# Shaping a minibinder against a TetR family regulator

The binder covers a mostly helical surface on a TetR family transcriptional regulator from Pseudomonadota. Charged side chains there flank a patch of aromatic and aliphatic ones, beside a proline-containing loop. All structures and outcomes here are computed predictions, plausible but untested by experiment.

Target sequence: MAVEDDGLRADARANRDRILEVARKALTADPETPLSAIGKAAGVGQGTLYRHFPTREALALAIYRKEISAVAALASTLLQEHPPLEAFRLWCAQLAESSAMKRGVAKLLQGATSEHDEREAYQQMVLAVHSLIAACQASGAIDRGANADDVLMLLGVLWQIPSHPGRDAQAARIISLIFRGLGAKD

Starting binder, 64 residues: MTEEELIKLGEELLEEIIRRMAKVYKSGNSSEAEFNYVTFYILGKIGDFMFDVRDFVKEQARKA

Predicted structure:
Amino acid sequence: MAVEDDGLRADARANRDRILEVARKALTADPETPLSAIGKAAGVGQGTLYRHFPTREALALAIYRKEISAVAALASTLLQEHPPLEAFRLWCAQLAESSAMKRGVAKLLQGATSEHDEREAYQQMVLAVHSLIAACQASGAIDRGANADDVLMLLGVLWQIPSHPGRDAQAARIISLIFRGLGAKD
Amino acid sequence: MTEEELIKLGEELLEEIIRRMAKVYKSGNSSEAEFNYVTFYILGKIGDFMFDVRDFVKEQARKA
């Protein structure tokens, strides 16, 4: 039954996404959170959880991949919903917020990511930034000479800002400097 | 995390940086794209380690 199979597949994706969201929050707060506690909080049986995520490292890698994919996909969504310059600003704000997730799982990711995983994540970010820059250039919102690879390199700084009370304000100031450098025209 | 464990992580990071940079130049495949990727990756790993250092120092200050 194709419709029933799609519904079961959709239910499994929703269950997996719920597990990943619960795990993301738990591991961001405490990287030592046991898998059993995550399963309980997500409302799934231990067998189901361990079948999908045998280790905290496997779960952290899945969280990382999902976060990267979500941030990359957000670029096209924002471009559909907003003028290009605003889409780009909102995207950068979301990129800055991802640092808490990265910090929470970074230790578990040591040795868990392959070079292939790292390159896939990087390539997704390259494509997202290229699409945002191209849209901004086509609309005249930023300088036509801006290089999307340079912009991605600069944006990487947002993940290096340590946690402190002024972090969000600092991230916003850094994003503002980048946009001024791009000749952003409101 | 102990100080010894933190130092070991730093040593492993330094070895990875050296290995990754050597691979870029040894292959003769020093395209701008490859250099950008390796640089972006290394900067991210340095940032992650700095978070570990900060957490260690904060924990030592709490115990004092």
């Amino acid at each position: 039954m194709a419709v029933e199979d799609d519904g079961l597949r959709a239910d499994a994706r929703a269950n997996r996404d719920r597990i990943l969201e619960v795990a993301r929050k738990a591991l961001t707060a405490d990287p030592e959170t046991p898998l059993s506690a995550i399963g309980k909080a997500a409302g799934v049986g231990q067998g189901t959880l361990y079948r999908h995520f045998p280790t905290r490292e496997a779960l952290a890698l899945a969280i990382y991949r999902k976060e990267i994919s979500a941030v990359a996909a957000l670029a096209s969504t924002l471009l559909q919903e907003h003028p290009p310059l605003e889409a780009f600003r909102l995207w950068c704000a979301q990129l800055a917020e991802s640092s808490a997730m990265k910090r929470g799982v970074a230790k578990l990711l040591q040795g868990a990511t392959s070079e292939h995983d790292e390159r896939e994540a990087y390539q997704q970010m390259v494509l997202a930034v290229h699409s945002l820059i191209a849209a901004c250039q086509a609309s005249g919102a930023i300088d036509r000479g801006a290089n999307a690879d340079d912009v991605l390199m600069l944006l990487g700084v947002l993940w290096q800002i340590p946690s402190h009370p002024g972090r969000d304000a600092q991230a916003a100031r850094i994003i503002s400097l980048i946009f001024r450098g791009l000749g952003a025209k409101d | 995390m102990t100080e010894e464990e933190l130092i070991k992580l730093g040593e492993e990071l330094l070895e990875e940086i050296i290995r990754r940079m050597a691979k870029v130049y040894k292959s003769g495949n020093s395209s701008e794209a490859e250099f950008n990727y390796v640089t972006f990756y290394i900067l991210g790993k340095i940032g992650d380690f700095m978070f570990d250092v900060r957490d260690f120092v904060k924990e030592q200050a709490r115990k004092a």

Each round swaps one or two binder residues and compares the variant with the reference, the best design so far.

## Round 1

Q: Binder Asn36, in the second helix, rests against target Met153. True or false: serine in place of Asn36 loosens binding.

A: False; predicted binding is tighter, and this variant becomes the reference. Ser36 lies against target Asp149, where a small polar side chain may fit more comfortably.

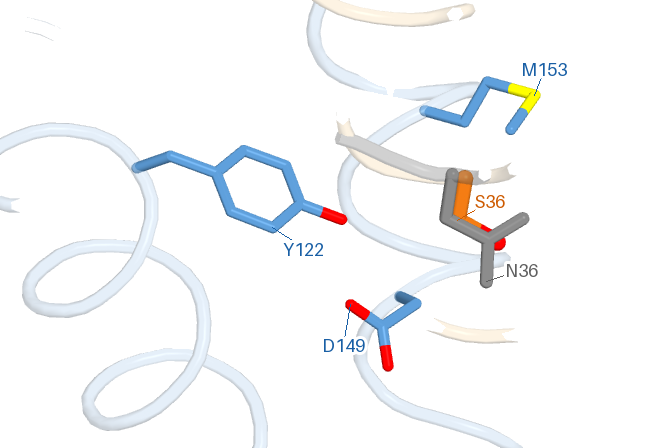
Serine (orange) in place of Asn36 (gray), with target Tyr122, Asp149 and Met153 (blue). The close-ups each come from a single predicted structure, whose polar contacts are dashed; the text follows the consensus of the predictions, so the two can differ.

## Round 2

Q: Farther along that helix, Phe51 nestles against target Arg103, Gln160 and Pro162. May I ask whether glutamine in place of Phe51 is bad news?

A: Yes, very bad news for predicted binding. Gln51 hydrogen-bonds to the backbone of target Ser163, which probably cannot repay the loss of the ring's broad packing.

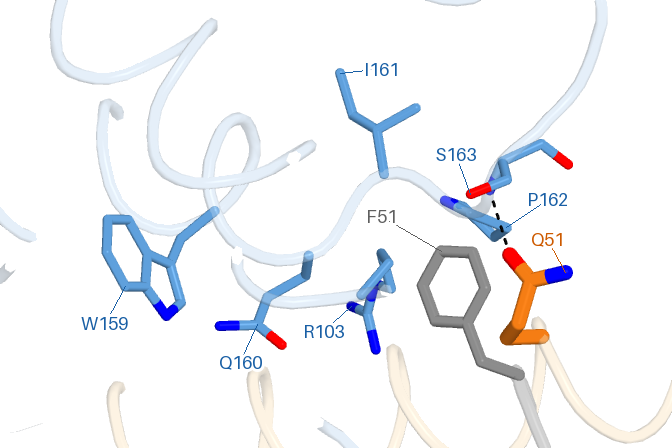
Glutamine in place of Phe51, with target Arg103, Gln160, Pro162 and Ser163.

## Round 3

Q: Does asparagine in place of Phe51, at the same site by the target's loop, make the binder less effective?

A: Yes, far less effective in the model. Asn51 touches only target Arg103, again suggesting that a smaller polar group cannot cover this surface.

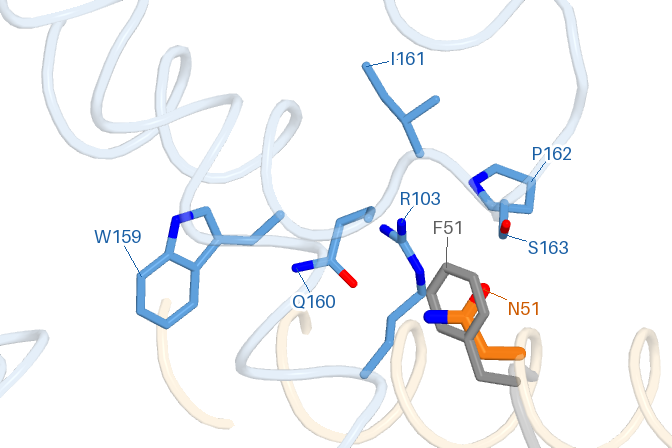
Asparagine in place of Phe51, with target Arg103, Gln160 and Pro162.

## Round 4

Q: Early in the second helix, binder Glu32 has no steady partner, while Glu34 forms a salt bridge with target Arg119. Say we put glutamine in place of Glu32 and tyrosine in place of Glu34. Gain, loss or no real change?

A: A large predicted loss. The binder cannot be placed reliably, so its new contacts are unknown. Losing the salt bridge may contribute, but neither swap is tested alone.

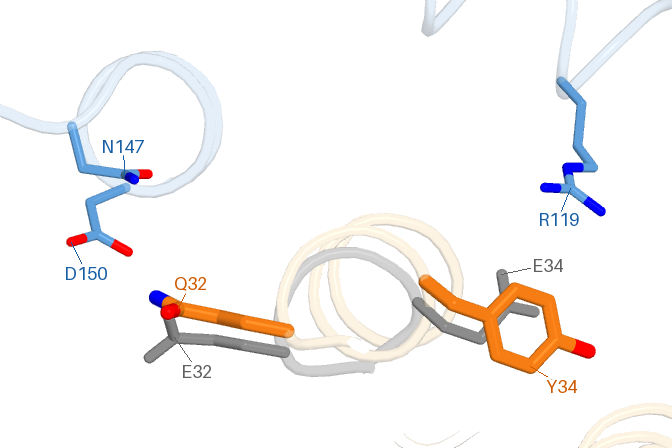
Glutamine and tyrosine in place of Glu32 and Glu34, with target Arg119, Asn147 and Asp150.

## Round 5

Q: Arg20, in the binder's first helix, leans on target Glu115 and pairs with target Glu118. True or false: histidine in place of Arg20 loosens binding.

A: True, predicted binding is weaker. His20 touches both glutamates but forms no salt bridge, probably because it is shorter and mostly uncharged.

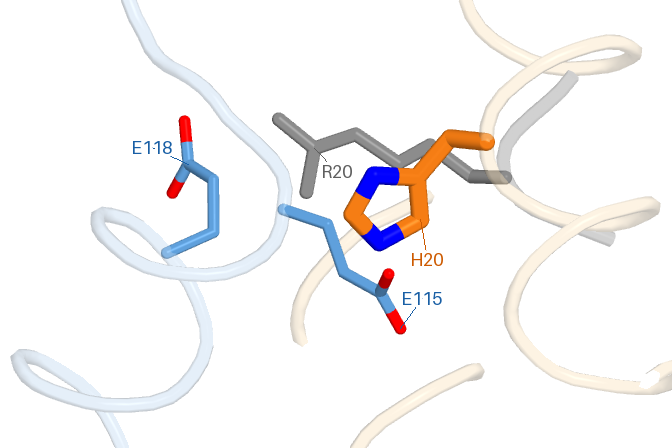
Histidine in place of Arg20, with target Glu115 and Glu118 and the old binder overlaid on the new pose.

## Round 6

Q: Arg54, late in the binder's second helix, sits near the similarly charged target Arg103. Is lysine in place of Arg54 bad news?

A: Neither good nor bad; modelled binding is about equal, and the reference stays. Lys54 only grazes target Ser163, suggesting that neither basic residue contributes much here.

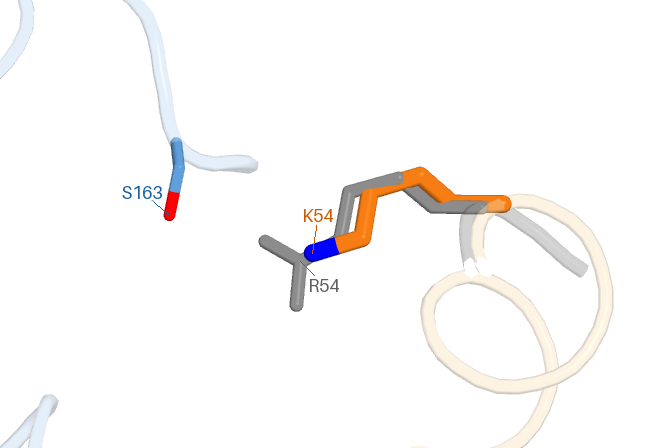
Lysine in place of Arg54, with target Ser163.

## Round 7

Q: Binder Ser36 touches target Asp149. Does valine in place of Ser36 make the binder less effective?

A: Yes, predicted binding is far weaker, with no trustworthy bound arrangement to inspect. Since serine also beats asparagine, this spot may have little room, especially for a branched, nonpolar group beside an acid.

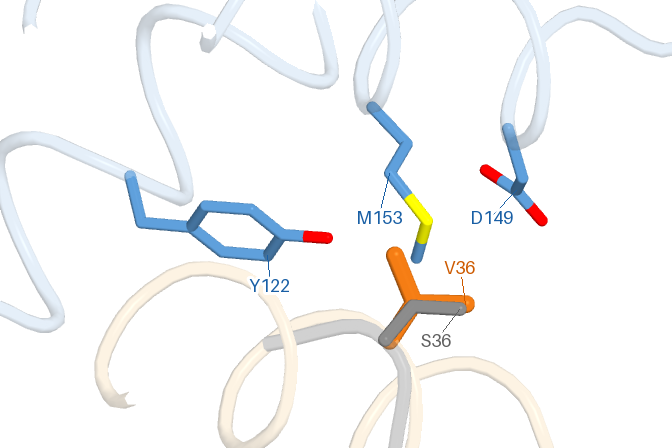
Valine in place of Ser36, with target Tyr122, Asp149 and Met153.

## Round 8

Q: Ser31, in a binder loop, has no lasting target contact, while Phe51 meets target Arg103, Gln160 and Pro162. Suppose we put aspartate in place of Ser31 and glutamine in place of Phe51. Gain, loss or no real change?

A: A large computed loss. Asp31 finds no steady partner. Gln51 touches target Arg103 and Pro162 and hydrogen-bonds to the Ser163 backbone. Given round 2, the missing ring is the likely cause.

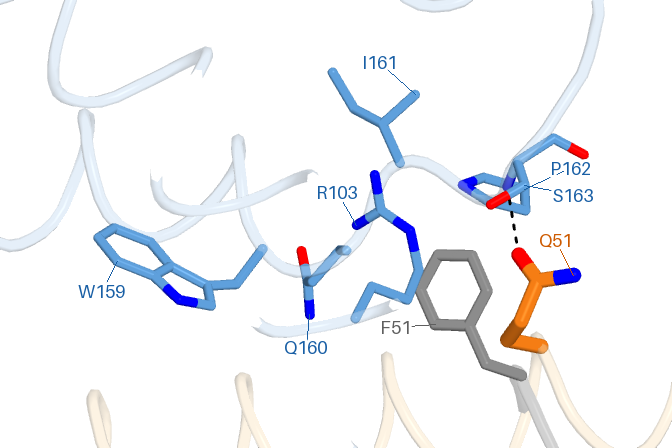
Glutamine in place of Phe51, with target Arg103, Pro162 and Ser163.

## Round 9

Q: In the binder's second helix, Ala33 brushes target Asp149, and Tyr37 lies against target Arg119 and Tyr122. True or false: tyrosine in place of Ala33, with asparagine in place of Tyr37, loosens binding.

A: True, by a wide predicted margin, and the model settles on no dependable complex. Crowding at position 33 or lost packing at 37 could be responsible.

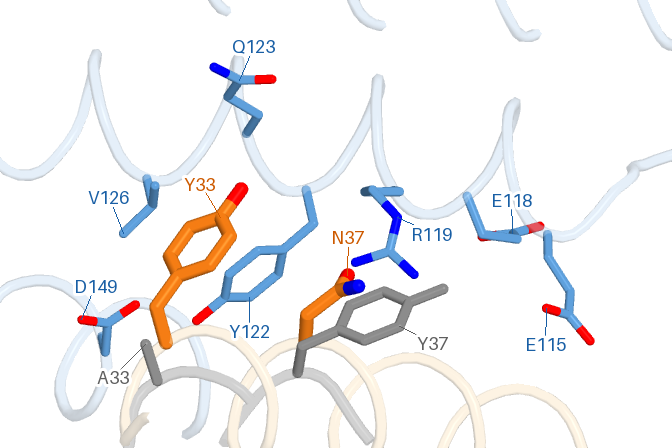
Tyrosine and asparagine in place of Ala33 and Tyr37, with target Arg119, Tyr122 and Asp149.

## Round 10

Q: Tyr41, midway along the binder's second helix, touches and hydrogen-bonds to target Glu118. Might isoleucine in place of Tyr41 be bad news?

A: No, it is good news for predicted binding, and the new reference carries Ser36 and Ile41. Isoleucine still touches target Glu118, without the hydrogen bond. Binder Arg19 and Lys45 gain salt bridges to target Glu115 and Glu118 respectively, and binder Tyr37 hydrogen-bonds to the backbone of target Arg119. Removing the bulky ring may let these neighbours settle into place.

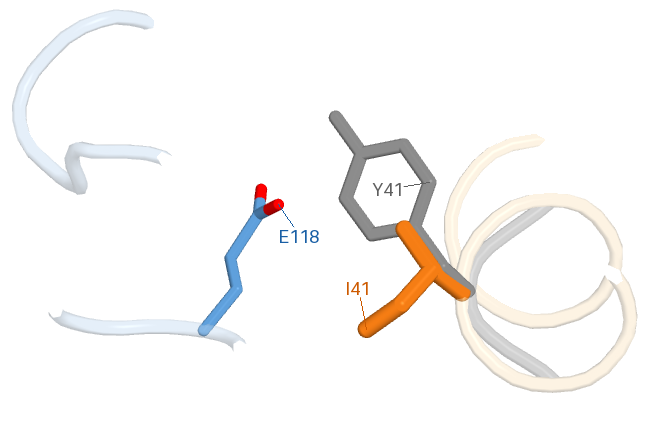
Isoleucine in place of Tyr41, with target Glu118.

## Round 11

Q: In the same helix, Asp48 forms salt bridges with target Lys102 and Arg103, while Arg54 skims target Pro162 and Ser163. Does tryptophan in place of Asp48, with leucine in place of Arg54, make the binder less effective?

A: No, it is predicted to be about equally effective, so neither swap is kept. Trp48 rests on target Ala106, and Leu54 hardly reaches target Pro162. New packing may offset the lost charge pairs.

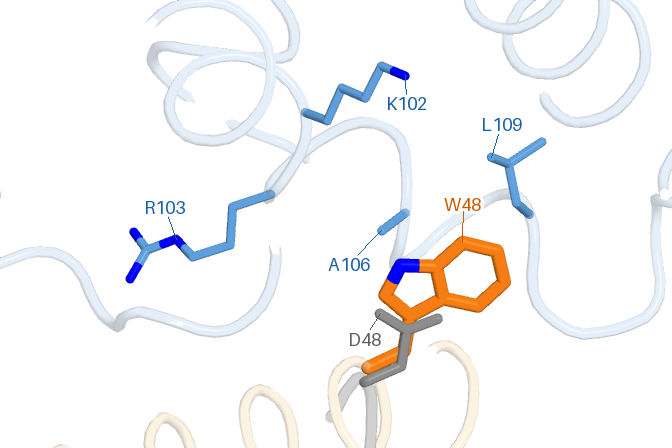
Tryptophan in place of Asp48, with target Lys102, Arg103 and Ala106.

## Round 12

Q: Binder Tyr37 presses against target Arg119 and Tyr122 and hydrogen-bonds to the former's backbone. Say we put methionine in place of Tyr37. Gain, loss or no real change?

A: No real change in computed binding, and tyrosine stays. Met37 keeps both packing partners, suggesting that covering them matters more than the hydrogen bond.

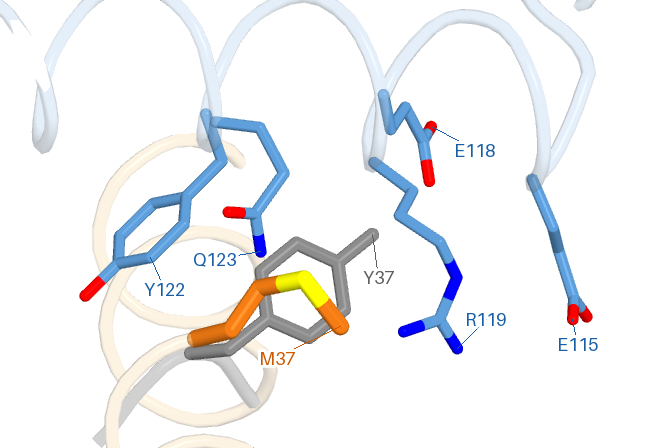
Methionine in place of Tyr37, with target Glu118, Arg119 and Tyr122.

## Round 13

Q: In the binder's first helix, Leu9 grazes target Gln110, while Arg20 touches target Glu115 and pairs with target Glu118. True or false: histidine in place of both Leu9 and Arg20 loosens binding.

A: True, predicted binding is far weaker. His9 still grazes target Gln110, His20 scarcely meets target Glu118, and the salt bridges from binder positions 19 and 20 disappear. Lost charge pairing fits round 5, though His9 may add to the damage.

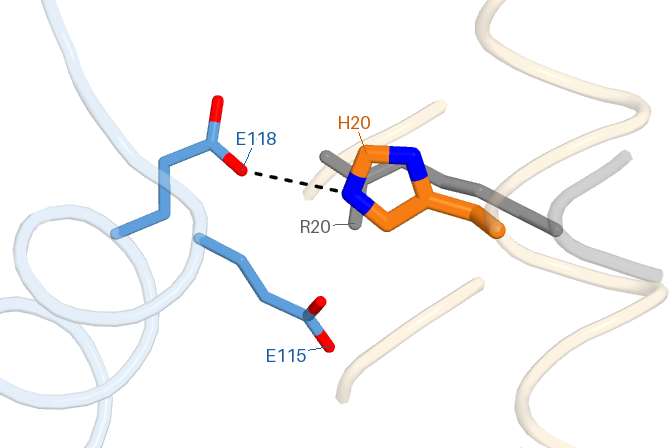
Histidine in place of Arg20, with target Glu115 and Glu118.

## Round 14

Q: In the binder's second helix, Gly44 lightly touches target Gln160, as Arg54 does target Pro162 and Ser163. May I ask whether glutamine in place of Gly44, with isoleucine in place of Arg54, is bad news?

A: No, predicted binding improves, and both swaps join the reference. Gln44 hydrogen-bonds to target Lys102 and the backbone of target Gly156, while Ile54 sits against target Pro162. Bridging a gap with an amide and matching proline with a nonpolar group could each help, but their effects are not separated.

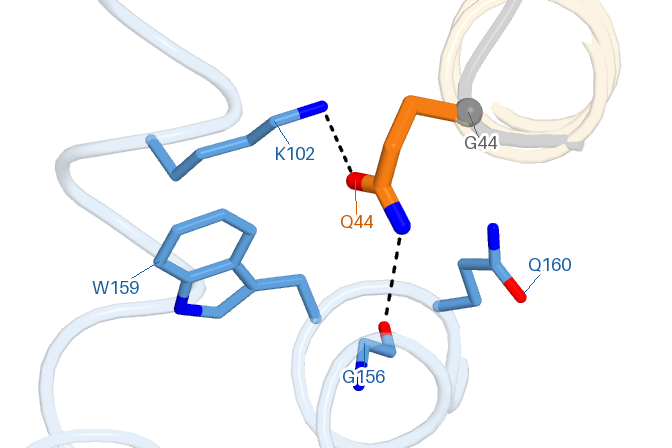
Glutamine in place of Gly44, with target Lys102, Gly156, Trp159 and Gln160.

## Round 15

Q: Binder Glu34 forms a salt bridge with target Arg119. Does aspartate in place of Glu34 make the binder less effective?

A: No, modelled binding is about equal, and glutamate stays. The shorter Asp34 only just reaches target Arg119, so the direct bridge seems dispensable, although nearby negative charge may still help.

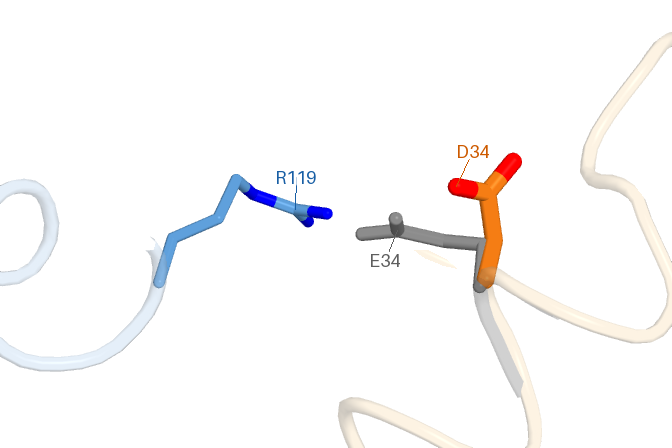
Aspartate in place of Glu34, with target Arg119.

## What this target wants

The best design comes from round 14 and carries Ser36, Ile41, Gln44 and Ile54. It is predicted to bind far better than the start, with a confidently modelled interface.

Final binder: MTEEELIKLGEELLEEIIRRMAKVYKSGNSSEAEFSYVTFIILQKIGDFMFDVIDFVKEQARKA

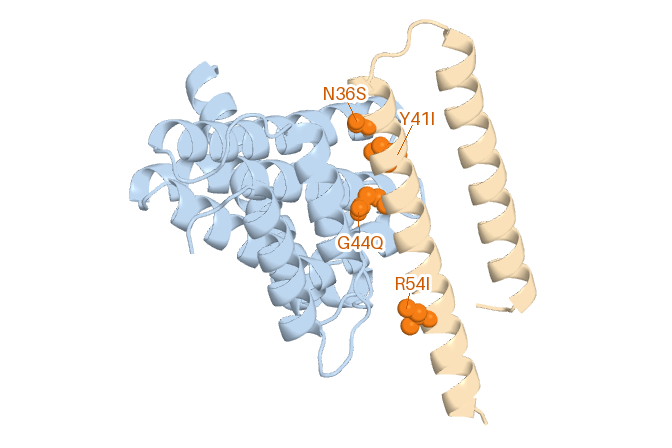
The final complex, with the target pale blue, the binder pale orange and side chains that differ from the start as orange spheres.

The predictions favor a second helix that supplies broad packing: phenylalanine at 51 against the target's Pro162 loop, and tyrosine or methionine at 37 against target Arg119 and Tyr122. Binder Thr39 and Phe40, never varied, cover the patch around target Met153. Small, polar serine suits position 36, and isoleucine suits 41. Glutamine at 44 and isoleucine at 54 are favored as a pair.

Target Glu115 and Glu118 appear to want long, positive side chains, notably binder Arg20, supported by Arg19, Lys23 and Lys45. Either acidic residue serves at binder position 34. The predictions argue against polar amides at 51, valine at 36 and histidine at 20, and against the paired swaps tried at 32 and 34 or at 33 and 37.